A binder for this site has to cover a few greasy side chains while satisfying the charges all around them. The target, a stress-response A/B barrel domain-containing protein from the Parcubacteria group, presents helices and loops where leucine and proline sit among aspartates, lysines and serines.

Target sequence: MIIHVALFKWRSEAAPATIEKLINDIRGLKNKIPQIVDIYVGENFSKWAKEYTHAVVVTTRSREDLDAYRAHSDHKPIADLCDSLEADSIGFDFES

Starting nanobody (VHH): EVQLVESGGGLVQAGGSLRLSCVASGISIDLMTLAWYRQPPGNERDWVATIWEEKKTYADSVKGRFTVSRDNAKNTLYLQMNSLEPEDTATYYCWDILRNIWGQGTLVTVSS

Modelled complex:
């Protein structure tokens, strides 16, 4: 099982409603990208995350399926939203 | 105060071209992250293109046919649409991603 993790710190000028739309769009990818086994996205409630407020976790069966997820046409607008809204992000991929 | 107004839609024959405009007011367009979306009749809004700084990205269905650009002097975002197909029929919206501001849309109808 491949575990893809992304942590996000948003730009201070990003509207909360835009962040909410992004989060909902990410959740919707489950129904659009067959290579996704599970997808989780949520707001941090821990005080140890510094300024990173949201996490996305995607699981796939293989690295090939993770590559297919990243290349998928429905993923492209999500990546653009993330890039334009983030002040910083951390990506972390591992096998479990 | 910040507003986006789309224009340039209309009826066009398949294979034809249109240029859509999105005029911004209340803020300088060179500081915006902007996208074009479209809503075909009876469907949800679909992503078309994004422009951020000098980066431009396109949906696979329009790549090579559509070009996004901006004119800072006119505070206007453009969508040049070439080789139009009936499947391009939709209401086209521009979106200020950071502020979550949408225009009211402009209708494009492509006839066969």
């Amino acid at each position: 099982m491949i575990i893809h993790v992304a942590l996000f710190k948003w730009r201070s000028e990003a509207a909360p409603a835009t962040i909410e739309k992004l989060i909902n769009d990410i959740r919707g990818l489950k129904n659009k990208i067959p290579q996704i086994v599970d997808i989780y996205v949520g707001e941090n409630f821990s005080k140890w995350a510094k300024e990173y407020t949201h996490a996305v976790v995607v699981t796939t069966r293989s690295r090939e399926d993770l590559d297919a997820y990243r290349a998928h046409s429905d993923h492209k607008p999500i990546a653009d939203l993330c890039d334009s809204l983030e002040a910083d992000s951390i990506g972390f991929d591992f096998e479990s | 105060e910040v507003q986006l107004v789309e224009s340039g839609g209309g009826l066009v024959q398949a294979g034809g071209s249109l240029r859509l405009s999105c005029v911004a007011s209340g803020i300088s367009i060179d500081l915006m992250t902007l996208a074009w979306y479209r809503q075909p009749p009876g469907n949800e809004r679909d992503w078309v293109a994004t422009i951020w700084e000098e980066k431009k990205t396109y949906a696979d269905s329009v790549k090579g046919r559509f070009t996004v650009s901006r004119d800072n002097a006119k505070n206007t975002l453009y969508l040049q649409m070439n080789s139009l197909e009936p499947e391009d029929t939709a209401t086209y919206y521009c979106w200020d991603i950071l502020r979550n501001i949408w225009g009211q849309g402009t209708l494009v109808t492509v006839s066969s």

Every structure and change in binding here is a computed prediction, not a measurement. Numbering runs sequentially along each chain, without an antibody scheme.

At the start, the binder's CDR3 loop lies against the target's R11 to K21 stretch and its L81 and L85. CDR1, CDR2 and nearby framework residues meet the target helix from K76 to S84. Each variant is compared with the baseline, the best design so far.

## Variant 1: position 98

The mutation is L to Q at position 98 in CDR3. The leucine rests against target R11, E13 and A14, and its backbone hydrogen-bonds to that of A15. The predicted consequence is weakened binding. No reliable pose emerges, which suggests that a polar amide cannot replace leucine's packing.

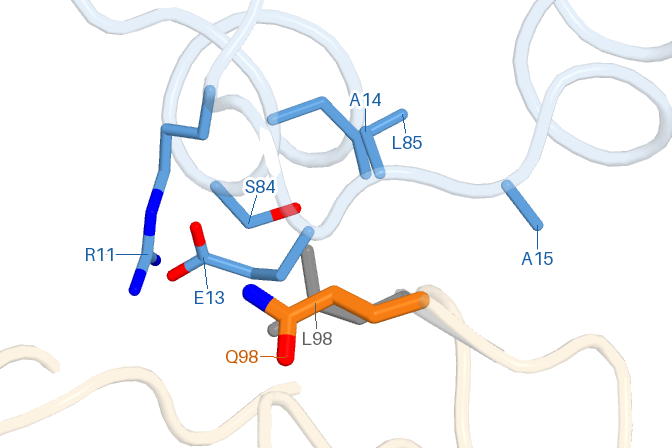
L to Q at position 98, with the old side chain gray, the new one orange and target residues, including R11, E13 and A14, blue. Throughout, dashed lines are the polar contacts of just the one model drawn; the discussion ignores those that don't recur across predictions.

## Variant 2: positions 50, 95 and 100

This variant combines T to K at position 50, W to R at 95 and N to Y at 100. T50 grazes target D80, W95 covers target T18, K21 and L81, and N100 meets target A17. Applied to the baseline, the set is predicted to disfavor binding. Its placement is uncertain, perhaps because arginine brings positive charge near target K21.

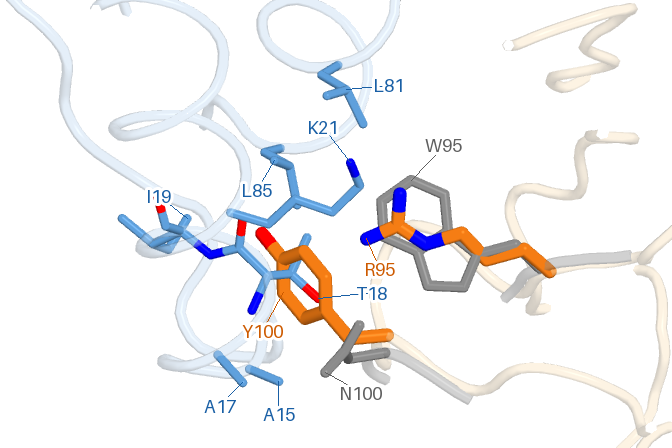
N to Y at 100 and W to R at 95, overlaid on the baseline pose near target A17, K21 and L81.

## Variant 3: position 57

In CDR2, T to S at position 57 trims a residue that touches and hydrogen-bonds to target D80. This is likely a wash, and the baseline stays. Serine keeps the bond without the packing, while binder Y58 gains a backbone hydrogen bond to target K76. The methyl group seems dispensable.

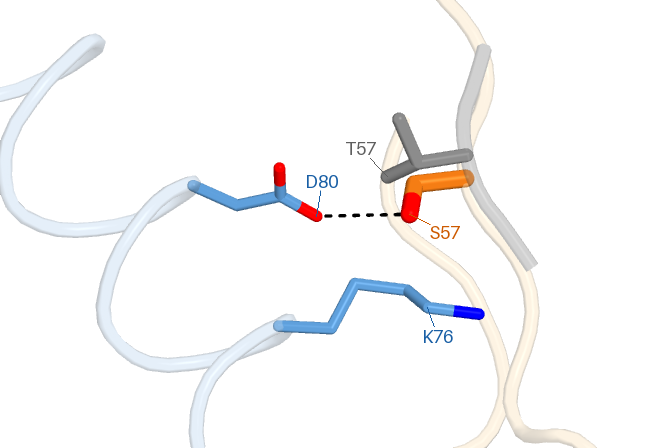
T to S at 57, beside target K76 and D80.

## Variant 4: position 97

I to A at position 97 shortens a CDR3 residue lying against target L81 and L85. The computed consequence is strengthened binding, making this the baseline. Alanine retains a backbone hydrogen bond to target T18, binder L98 reaches target L85, and binder K55 gains salt bridges to target D80 and D83. Less bulk may let the surfaces settle together.

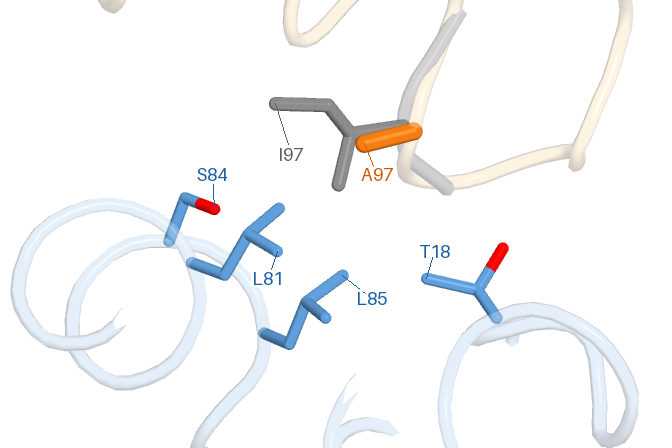
I to A at 97, among target T18, L81 and L85.

## Variant 5: positions 58, 98 and 100

Here Y to A at position 58 joins L to I at 98 and N to L at 100. Y58 brushes target K76, L98 contacts the target's R11 to A15 loop and L85, and N100 touches target A17. Together they strongly disfavor predicted binding, leaving no dependable pose. Isoleucine's branch near the backbone may fit poorly, though any of the three could be responsible.

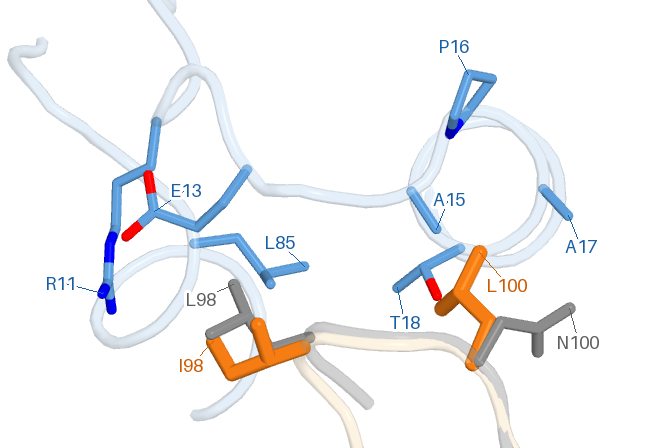
L to I at 98 and N to L at 100, overlaid on the baseline pose near target R11, A17 and L85.

## Variant 6: position 57

T to Y at position 57 puts an aromatic ring where threonine hydrogen-bonds to target D80. This is likely a large setback. The binder has no convincing placement. Since serine is tolerated, tyrosine is probably too big to position its hydroxyl usefully.

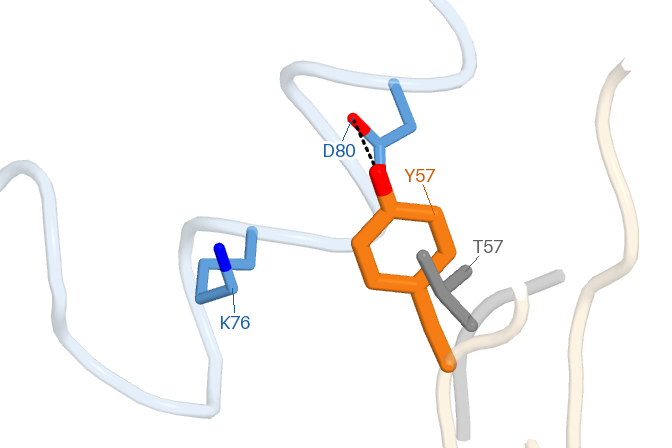
T to Y at 57, beside target K76 and D80.

## Variant 7: position 58

Y to T at position 58 removes a CDR2 ring that only skims target K76. The expected consequence is preserved binding, and the baseline stands. Threonine also skims K76, while binder K55 loses its salt bridges to target D80 and D83. Neither ring nor bridges appear essential here.

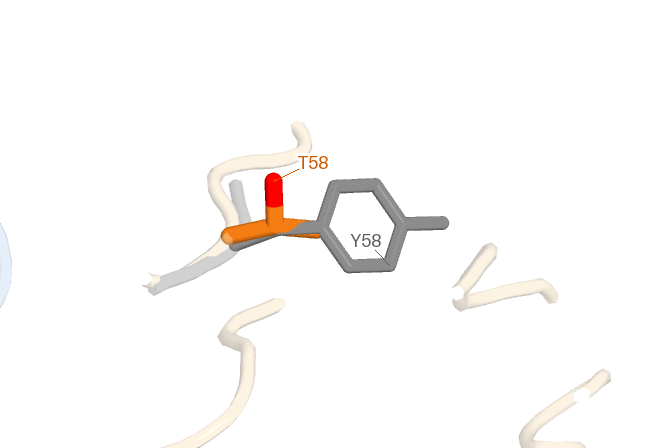
Y to T at 58, with no target residue close enough to draw.

## Variant 8: positions 30 and 33

CDR1 receives D to E at position 30, which has no lasting target contact, and T to D at 33, which leans on target S84. Applied to the baseline, the pair is predicted to disfavor binding sharply. No trustworthy pose results. Added negative charge may be costly in this setting, but the cause is unresolved.

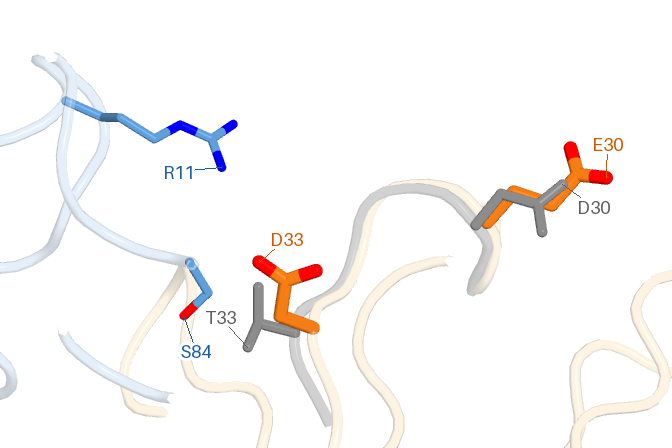
T to D at 33 and D to E at 30, overlaid on the baseline pose near target R11 and S84.

## Variant 9: position 50

T to G at position 50 deletes a CDR2 side chain that just reaches target D80. It is likely a setback. Glycine makes no steady contact, and binder W47, K55 and T57 lose, respectively, packing on target K76, a salt bridge to D83 and a hydrogen bond to D80. Threonine may hold its neighbors in place.

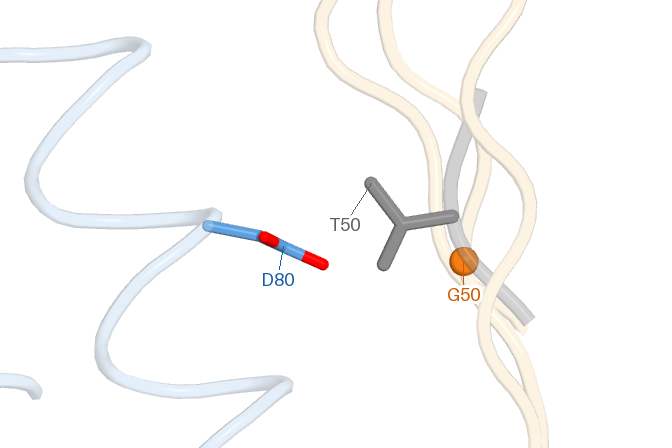
T to G at 50, near target D80.

## Variant 10: positions 33 and 95

T to L at position 33 changes the contact with target S84, while W to Y at 95 shrinks the ring over target T18, K21 and L81. The predicted consequence is greatly weakened binding, with no reliable pose. Tyrosine may cover too little surface, or leucine may crowd the target's serine.

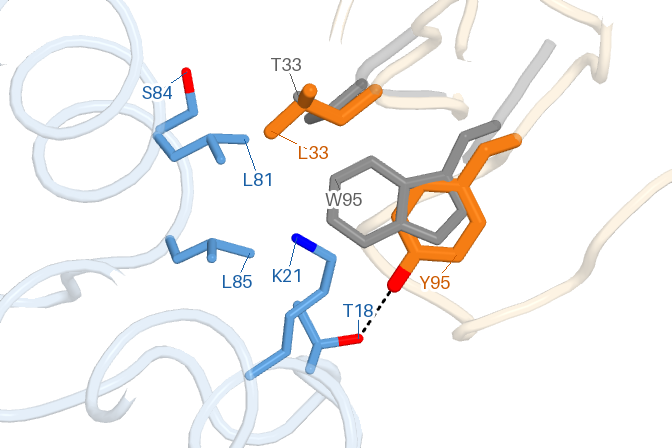
W to Y at 95 and T to L at 33, with target T18, K21, L81 and S84.

## Variant 11: positions 52, 58 and 98

The mutations are W to N at position 52, Y to E at 58 and L to G at 98. W52 lies on target D83 and S84, Y58 grazes target K76, and L98 meets the target's R11 to A15 loop and L85. The combination heavily disfavors modelled binding. Its placement is unclear, plausibly because so much packing surface disappears at once.

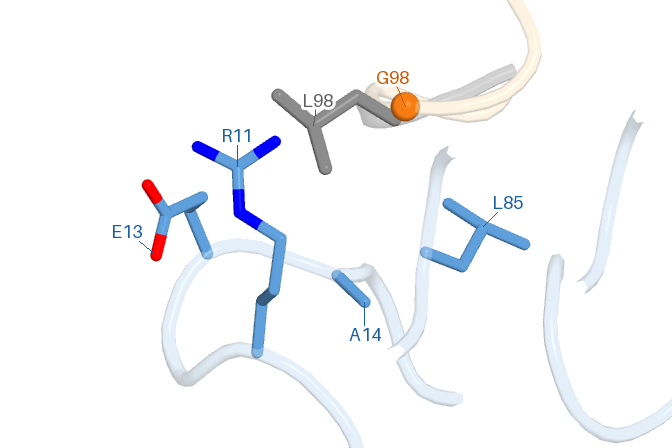
L to G at 98, with target R11, E13, A14 and L85.

## Variant 12: positions 52 and 100

W to L at position 52 and N to S at 100 shrink the residues resting on target D83 and S84 and on target A17, respectively. The pair is likely an improvement and becomes the baseline. Both new side chains touch the target only lightly. Binder D60 gains a hydrogen bond to target S73, while binder K55 lets go of target D83 and binder L98 of target L85. These contacts do not readily explain the gain.

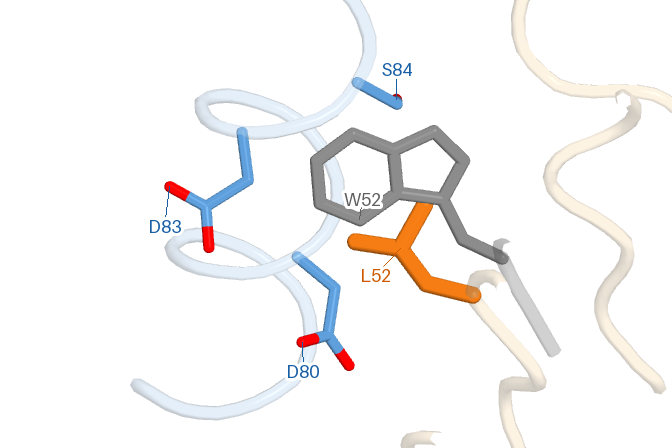
W to L at 52, near target D80, D83 and S84.

## Variant 13: positions 33 and 99

T to D at position 33, which touches target S84, comes with R to K at 99, which brushes target A15 and T18. The computed consequence is much weaker binding. Without a dependable pose, the effects of the new acid and the conservative CDR3 swap remain unexplained.

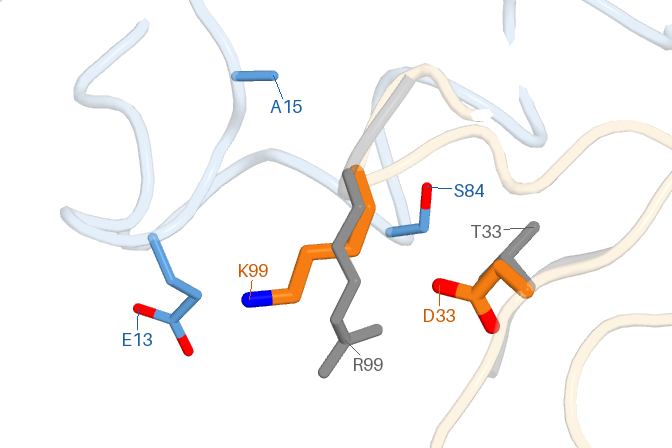
T to D at 33 and R to K at 99, overlaid on the baseline pose near target E13, A15 and S84.

## Variant 14: positions 33, 53 and 57

T to D at position 33 comes with E to K at 53 and T to N at 57. T33 touches target S84, E53 has no steady partner, and T57 hydrogen-bonds to target D80. Applied to the baseline, the trio is predicted to favor binding, and all three carry forward.

Binder D33 hydrogen-bonds to target S84, and binder N57 and T50 to target D80. Binder K55 regains target D83, though binder D60 loses target S73. K53 makes no steady contact, but replacing an acid with a base may offset D33's charge, which would explain why aspartate fares differently in variants 8 and 13.

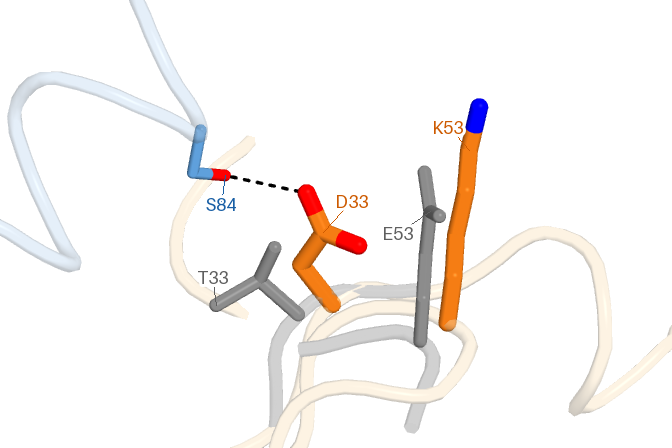
T to D at 33 and E to K at 53, with target S84.

## Variant 15: positions 50, 58 and 100

This variant has T to D at position 50, Y to G at 58 and S to H at 100. T50 hydrogen-bonds to target D80, Y58 skims target K76, and S100 skims target A15, A17 and T18. The set is likely a major setback.

H100 settles against target A17, T18 and K21, but D50 and G58 hold no contact. Binder D33, W47 and K55 lose interactions along the target's K76 to S84 helix. Repulsion between binder D50 and target D80 is a plausible cause.

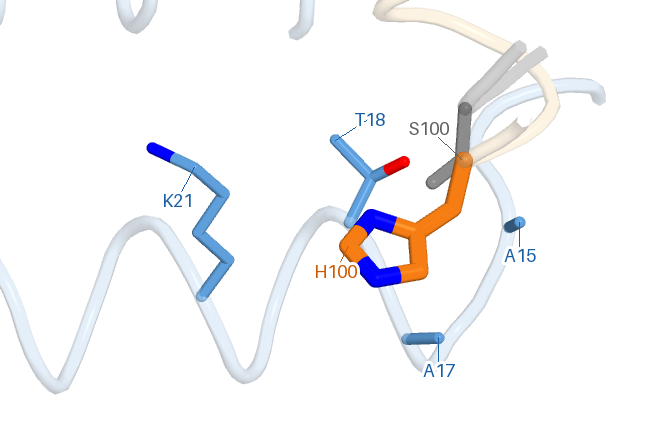
S to H at 100, with target A15, A17, T18 and K21.

## Variant 16: positions 31, 34 and 52

L to D at position 31 and L to F at 34 alter CDR1 residues with no steady target contact, while L to Y at 52 replaces a side chain resting on target D80. The predicted consequence is greatly strengthened binding, giving a new baseline.

Y52 spans target P77, D80 and L81. Binder Y37 gains a hydrogen bond to target K21 and binder D46 a salt bridge to target K32. Binder D33 shifts its packing from target S84 to L81, while binder W47 leaves target K76 and binder T50 loses its bond to target D80. The ring probably suits the helix's nonpolar patch, although D31 and F34, still out of contact, may help indirectly.

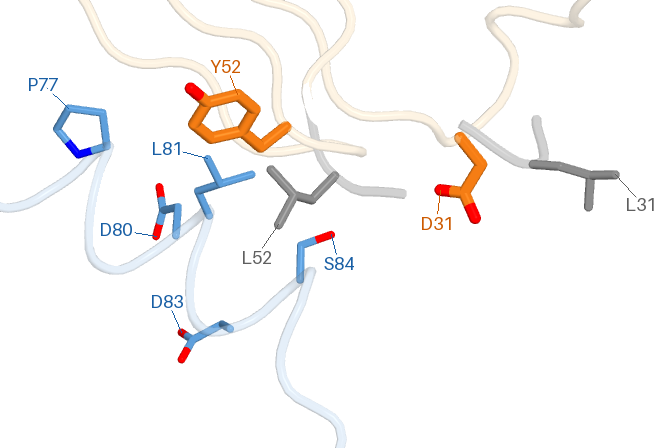
L to Y at 52 and L to D at 31, with target P77, D80 and L81.

## Variant 17: positions 52, 98 and 100

Y to I at position 52 accompanies L to Y at 98 and S to L at 100. Y52 covers target P77, D80 and L81, L98 touches target E13 and A14, and S100 now sits against target A17 and T18. Together the mutations strongly disfavor predicted binding, and no credible pose remains. They may remove a useful ring while overfilling the space around CDR3.

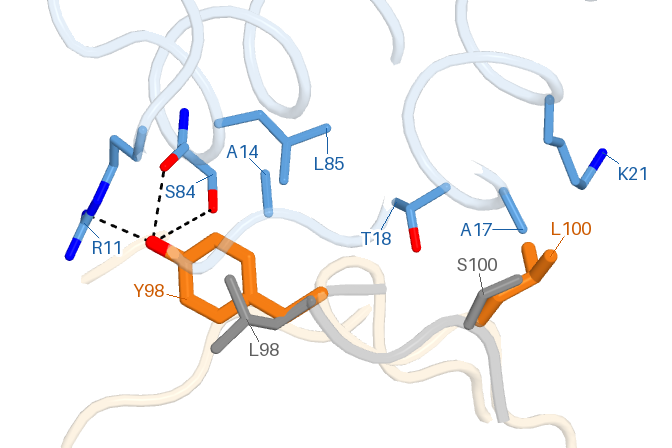
L to Y at 98 and S to L at 100, with target R11, A14, A17 and T18.

## Variant 18: positions 33, 98 and 100

The mutations are D to S at position 33, L to S at 98 and S to R at 100. D33 engages target L81 and S84, L98 the target's E13 to A15 loop, and S100 target A17 and T18. This is likely a large setback, with no settled placement. Lost leucine packing and arginine's bulk could both contribute.

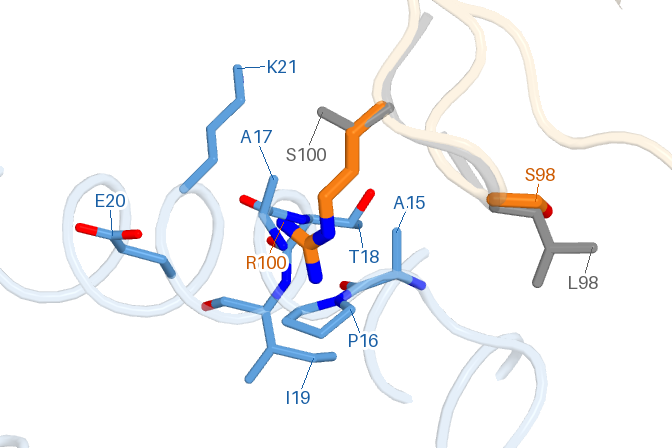
S to R at 100 and L to S at 98, overlaid on the baseline pose near target A15, A17, T18 and K21.

## What this target wants

The best design is variant 16, with predicted binding far stronger than at the start and a confidently modelled interface. Its accumulated new residues are D31, D33, F34, Y52, K53, N57, A97 and S100.

Final sequence: EVQLVESGGGLVQAGGSLRLSCVASGISIDDMDFAWYRQPPGNERDWVATIYKEKKNYADSVKGRFTVSRDNAKNTLYLQMNSLEPEDTATYYCWDALRSIWGQGTLVTVSS

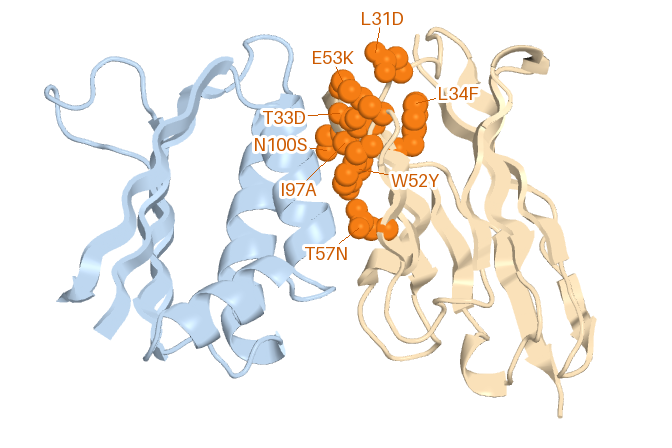
The final complex, with the target pale blue, the binder pale orange and side chains that differ from the start as orange spheres.

Along the target's K76 to S84 helix, the predictions favor a ring flanked by polar partners: binder Y52 over target P77 and L81, a compact hydrogen-bond donor at 57 for target D80, and threonine at 50. Binder D33 bonds to target S84, but appears in an improvement only alongside K53 and N57. The framework also takes part, with binder Y37 and W102 on target K21, binder W47 on target D74 and P77, and binder D46 paired with target K32.

In CDR3, the predictions favor tryptophan at 95, leucine at 98, and small residues at 97 and 100 whose backbones hydrogen-bond to target T18. They argue against a bulky ring at 57, glycine or a charge at 50, and replacing W95 or L98. Of the retained mutations, only alanine at 97 is tested alone, so the others are best treated as combinations to keep together.